# Minibinder variants against a glycosyltransferase

Glycosyltransferase target: MGLLSKKDTSDDNEMASDFHFPTSKKALIIFTRNPELGKVKTRLAKTVGDESALKIYKFLLKHTVELTKNLNVDKYVFYSENIHREDIWDADTFRKKLQSEGDLGEKMKNAFSEIFGMGYEKAIIIGSDMFDLNKNDLEVAFDSLQTNQFTIGPATDGGYYLLGMKELNSEIFQNKEWGTSSVLETTLKDLKDEKYVLLEERNDIDYFEDIKNVDEFQQFLPPYLDNNKKNDLRR

Starting binder: EFDPREFFKNPALRDLYQREAIAAAKHALRRRARRGADAPFTPRERKAFLRAYDFLLFSGLSPDEIERRLRQ

All structures and effects on binding described here are computed by a model, not measured.

## The target's F19–P22 loop and its surroundings

The first variant applies L13I, Y17S and F55D to the starting binder, the initial reference. There, L13 rests on target G119, F55 on target F19 and F21, and Y17 on target F19, P22 and M118, with a hydrogen bond to the M118 backbone. The variant ranks far worse and cannot be placed reliably on the target. Replacing aromatic rings with small polar groups probably strips the cover from a hydrophobic patch.

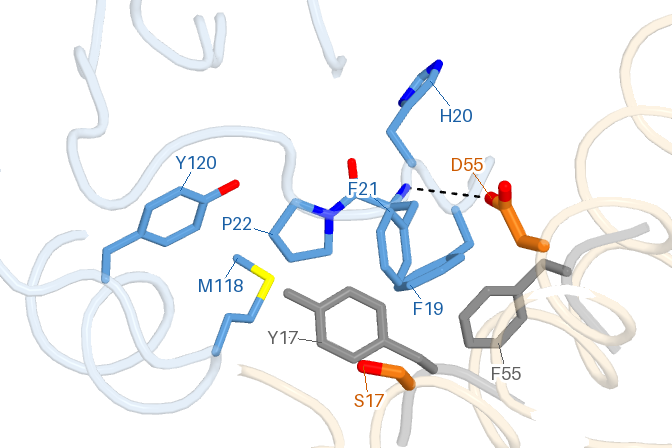
Y17S and F55D near target F19, F21, P22 and M118, with old side chains gray, new ones orange and target residues blue. The close-ups each come from a single predicted structure, whose polar contacts are dashed; a bond that most other predictions lack is treated as absent in the text.

Next come F7H, H27R and R51K. Binder F7 lies against target P22 and G119, H27 grazes target D11, and R51 hydrogen-bonds to target H20 and the F19 backbone while pairing with D92. This combination comes out ahead in the prediction and becomes the reference. H7 keeps G119 and K51 keeps the salt bridge, while R27 hydrogen-bonds to the backbone of target E14 and S17. That added anchor may explain the gain, though it is not tested alone.

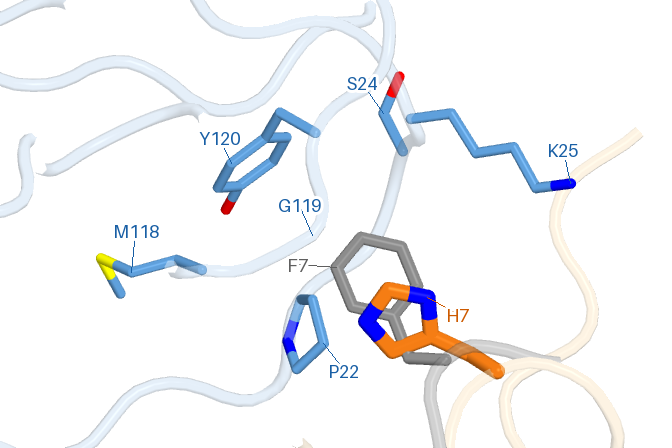
F7H beside target P22, M118 and G119.

E1D shortens the binder's first residue, which has no stable contact with the target. The ranking is about the same, and the change is not kept. D1 makes no lasting contact either, so its length probably matters little.

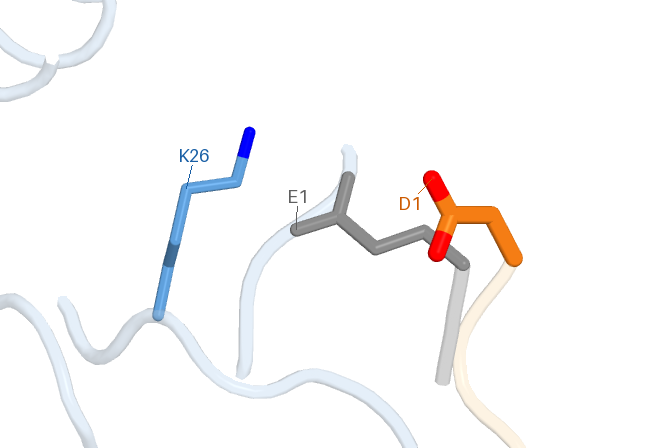
E1D with target K26.

R44A removes a binder arginine that forms a salt bridge with target E86 but also lies against the like-charged R85. The change is predicted to be tolerated, with no clear gain, so R44 stays. A44 has no steady partner, suggesting that the lost attraction and repulsion roughly cancel or are both weak.

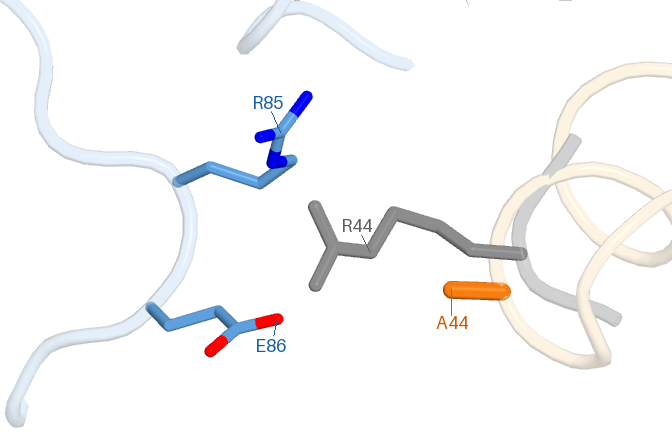
R44A opposite target R85 and E86.

A24L enlarges a residue of binder helix 2 that sits against target F19. It is predicted to be severely damaging, and the reference stands. No reliable bound arrangement emerges. The likely reason is steric: a methyl group leaves room for the F19 ring where leucine does not.

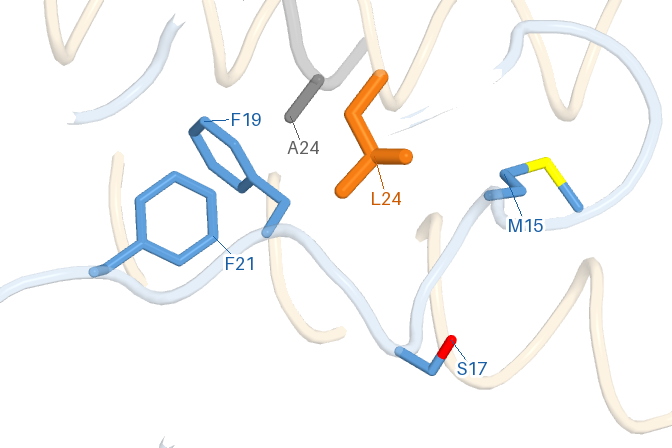
A24L among target M15, S17, F19 and F21.

F2Y, A21L and A48N are made together. Binder F2 runs along target P22 to K25, A21 meets target F19, and A48 only brushes target M15 and D18. The variant falls far behind in the prediction. Y2 loses P22, L21 reaches target F21 as well as F19, and N48 hydrogen-bonds to D18. Binder F55 also loses F19, and binder F8 shifts from P22 to F21. Bulk at position 21 may be crowding the target loop, though the other changes could contribute.

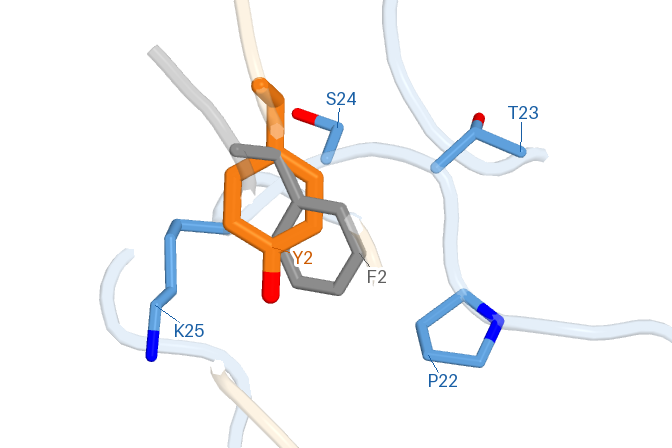
F2Y along target P22, T23, S24 and K25.

## The charged flank around target E14 and R85

R31Y, R44D and K51H replace basic binder residues: R31 touches target M15, R44 lies by target R85 and E86, and K51 pairs with target D92. The variant ranks worse and is dropped. Y31 hydrogen-bonds to the backbone of target D11 and D12, D44 pairs with R85 but sits near the like-charged E86, and H51 only skims target F19. Losing the D92 salt bridge, and positive charge facing a largely acidic surface, may outweigh the new bonds.

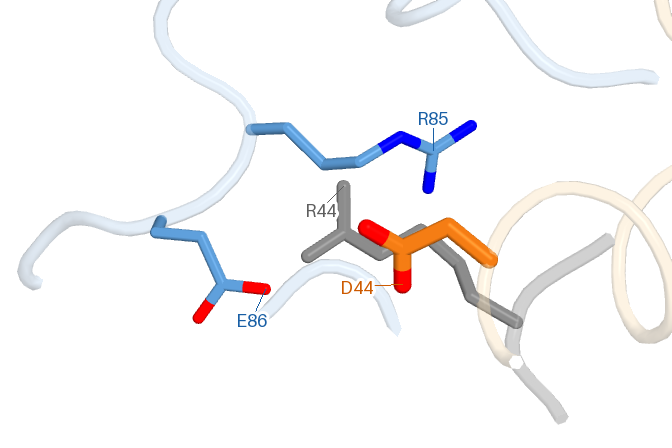
R44D next to target R85 and E86.

Another variant combines H7S, A21Y and R44N, whose old residues contact target G119, F19 and the R85–E86 pair, respectively. It is predicted to destabilize the complex greatly. S7 has no steady contact, N44 hydrogen-bonds to R85, and Y21 touches target F19 and F21, bonding to the F21 backbone. Meanwhile, binder A24 loses F19 and binder Y17 loses target M118. As with leucine, a large residue at position 21 seems to gain contacts at its neighbors' expense.

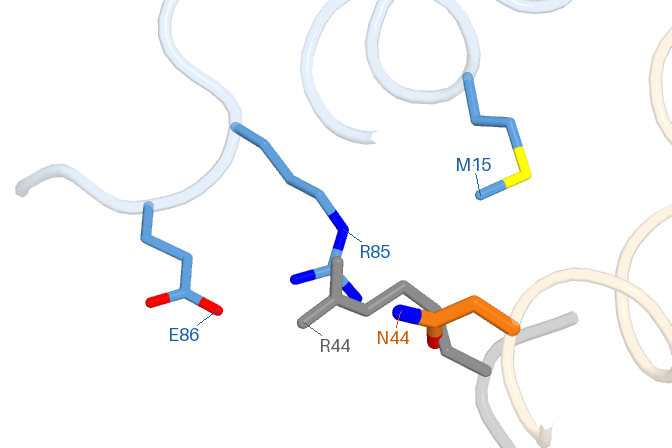
R44N with target M15, R85 and E86.

L13Y, R44W and D54K follow. In the reference, L13 lies on target M118 and G119, R44 meets target R85 and E86, and D54 is at the edge of target F21. These changes are predicted to be damaging and are not kept. Y13 extends to target G117, W44 leans on target M15 and R85 without the E86 salt bridge, and K54 has no stable partner. Since removing R44 alone is tolerated, the contacts offer no clear explanation.

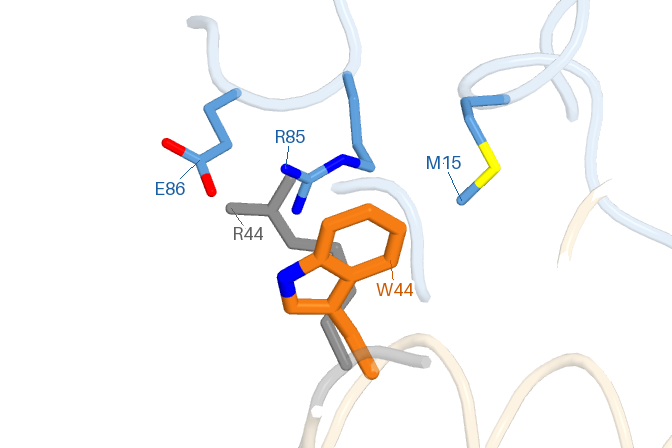
R44W beside target M15, R85 and E86.

R27K, R34A and D54R form the next set. Binder R27 bonds to the backbone of target E14 and S17, R34 forms salt bridges with target D11 and E14, and D54 grazes target F21. The variant comes out behind in the prediction. K27 keeps the E14 bond and touches target M15 but loses S17, while A34 and R54 make no lasting contact. The cost plausibly comes from the missing salt bridges and from lysine bridging backbone carbonyls less readily than arginine.

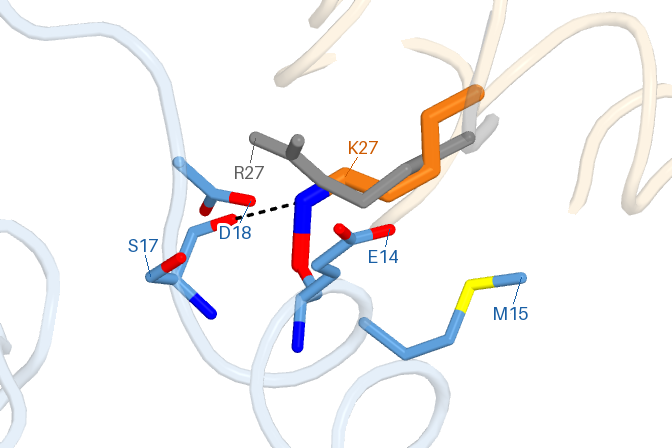
R27K near target E14, M15, S17 and D18.

## Target F21 and the edges of the site

F8L trims a residue of binder helix 1 that rests on target P22. The change is predicted to stabilize the complex and joins the reference. L8 contacts target F21 instead, and binder F2, P4 and H7 also gather around that ring. The smaller hydrophobic side chain apparently lets F21 settle among them, outweighing losses such as the contact between binder F58 and F21 and the bond from binder R27 to target E14.

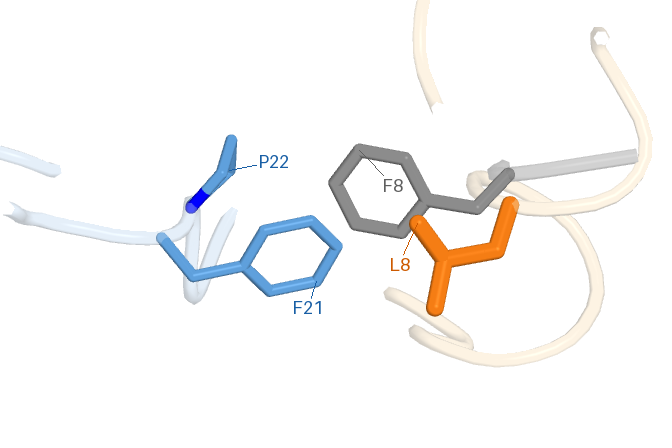
F8L beside target F21 and P22.

L16E, R31D and R34E put acids along binder helix 2. L16 lightly touches target G117 and M118, R31 pairs with target E14 near the like-charged R85, and R34 just reaches target D11. This variant ranks far worse, and none of the new side chains holds a steady contact. The acids at 31 and 34 are probably repelled by target D11 and E14, while glutamate is a poor match for the nonpolar M118.

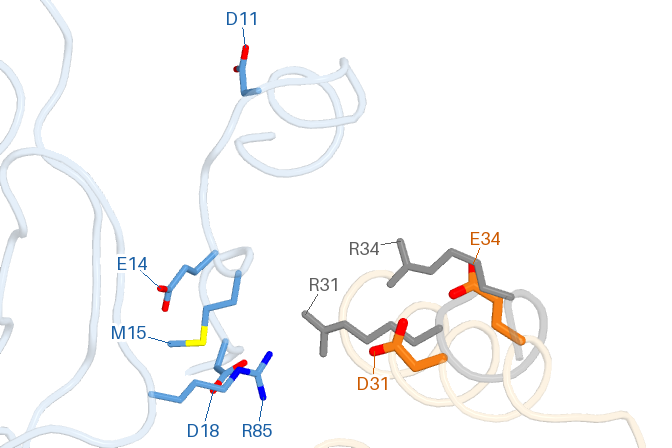
R31D and R34E facing target D11, E14, D18 and R85.

## The patch spanning target F19, F21 and M118

Y17G removes a binder side chain that spans target F19, F21, P22 and M118 and hydrogen-bonds to the M118 backbone. The prediction puts the variant behind the reference. G17 hardly reaches F19, and binder H7 loses target G119, although binder L16 gains M118. This lone change shows that position 17 contributes, probably through its packing and hydrogen bond; glycine may also loosen the helix.

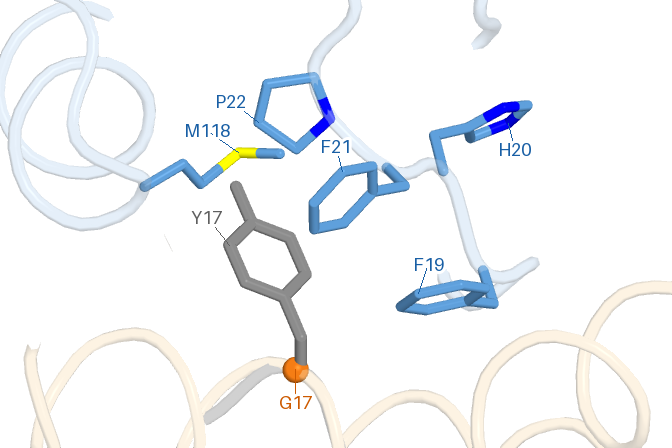
Y17G with target F19, F21, P22 and M118.

L13A, Y17H and F55N alter the same region, where binder L13 touches target G119, Y17 links the target loop to M118, and F55 covers target F19 and F21. Together they are predicted to be highly damaging. The model finds no dependable placement, so new contacts cannot be read. Because removing the Y17 side chain alone costs less, lost hydrophobic surface at 55 or 13 probably contributes.

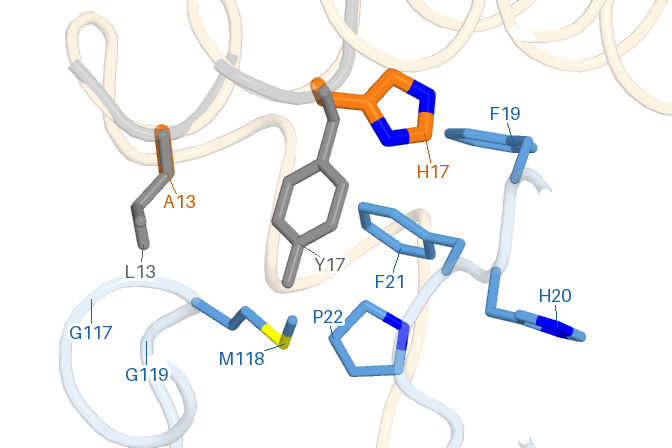
Y17H and L13A, laid onto the earlier design's pose, near target F19, P22, M118 and G119.

## The binder's N-terminus and the neighboring core

E1D is tried again in the current reference, where E1 glances off target K25. The result is essentially unchanged, and E1 is retained. D1 touches K25 just as faintly, consistent with a peripheral position that accepts either acid.

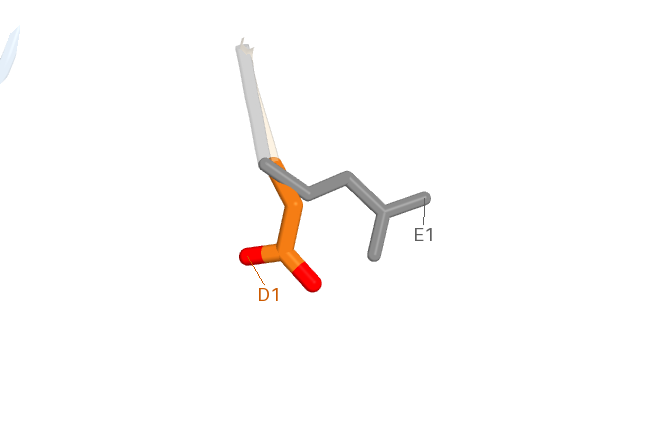
E1D at the binder's N-terminus.

F2L, L16A and F55Y come as a group. Binder F2 lines target F21 to S24, L16 skims target G117 and M118, and F55 sits on target F19 and F21. The variant ranks far worse. The binder shifts, bringing L2 to target N72 and A16 to target L3. Y55 keeps both target rings, but binder P4 and L8 lose F21, and binder H7 loses target G119. The F2 ring may help hold the binder in register, though its effect is not isolated.

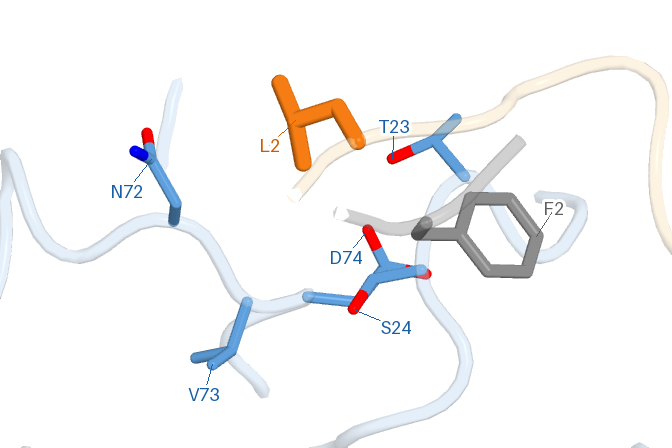
F2L, with the old binder laid onto the new pose, near target T23, S24 and N72.

L16T, Y17V and K51W are also combined. Binder L16 is at the fringe of target G117 and M118, Y17 bridges the target loop and M118, and K51 now hydrogen-bonds to target H20 and the F19 backbone. Strong destabilization of the complex is predicted, so the reference stays. T16 scarcely meets G117, V17 retains only target F21, and W51 lies on F19 without lysine's hydrogen bonds. Reduced reach at 17 and lost polar bonds are likely causes, and β-branched threonine and valine also suit helices poorly.

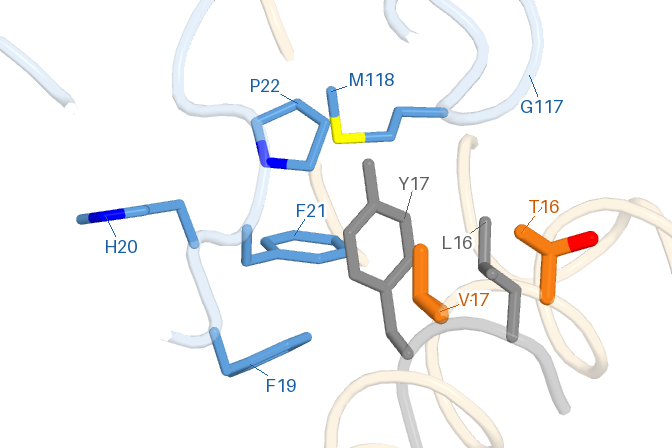
Y17V and L16T near target F21, P22, G117 and M118.

H7F, L16F and Y17H change binder residues around target M118. H7 touches target F21 and G119, L16 brushes target G117 and M118, and Y17 covers target F19, F21, P22 and M118; H7 and Y17 both bond to the M118 backbone. The set is predicted to be advantageous and becomes the reference. F7 gives up its hydrogen bond but adds P22, F16 settles on M118, and H17 loses F19 while keeping the other contacts and the backbone bond. Fuller hydrophobic cover probably helps while histidine preserves most of tyrosine's role, but no single change can be credited.

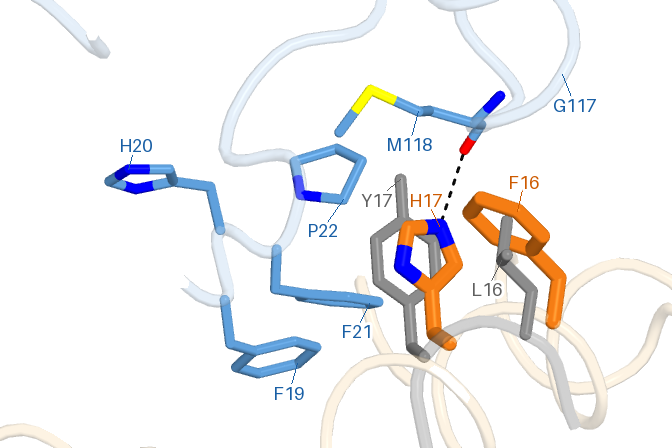
Y17H and L16F near target F19, F21, P22 and M118.

## The whole interface

This reference is the best design overall and ranks far better than the start. It carries F8L, L16F, Y17H, H27R and R51K, with position 7 back to phenylalanine.

Final binder: EFDPREFLKNPALRDFHQREAIAAAKRALRRRARRGADAPFTPRERKAFLKAYDFLLFSGLSPDEIERRLRQ

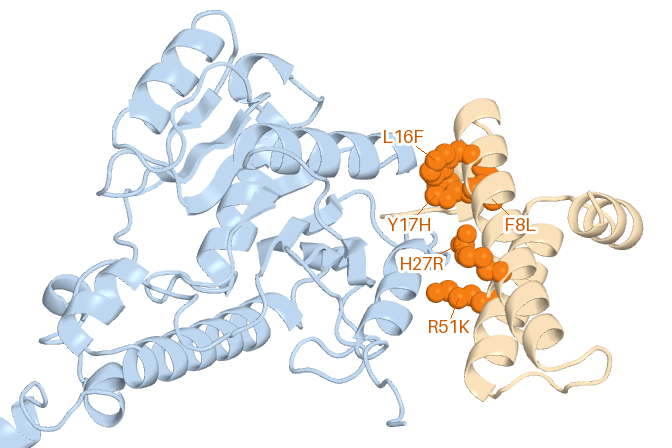
The final complex, with the target pale blue, the binder pale orange and side chains that differ from the start as orange spheres.

The predictions favor a hydrophobic cradle for target F19, F21 and P22, built from binder F2, P4, F7, L8 and F55, with leucine preferred to phenylalanine at 8. Binder L13 and F16 extend it over target G119 and M118. At binder position 17 they favor a ring that can both pack and hydrogen-bond to the M118 backbone, either tyrosine or histidine. Binder positions 21 and 24 do best as alanine, apparently leaving room for target F19; the evidence is most direct at 24.

Around this core, the predictions favor basic binder residues: R27 at the backbone of target S17, R31 by target E14, K47 by target D92, and K51 by target F19 and H20. Binder positions 1 and 44 appear to matter little. What they disfavor is bulk at 21 or 24 and small residues at 17, along with acids at 31 and 34 and replacement of F2 or F55, although these last changes are seen only in combination with others.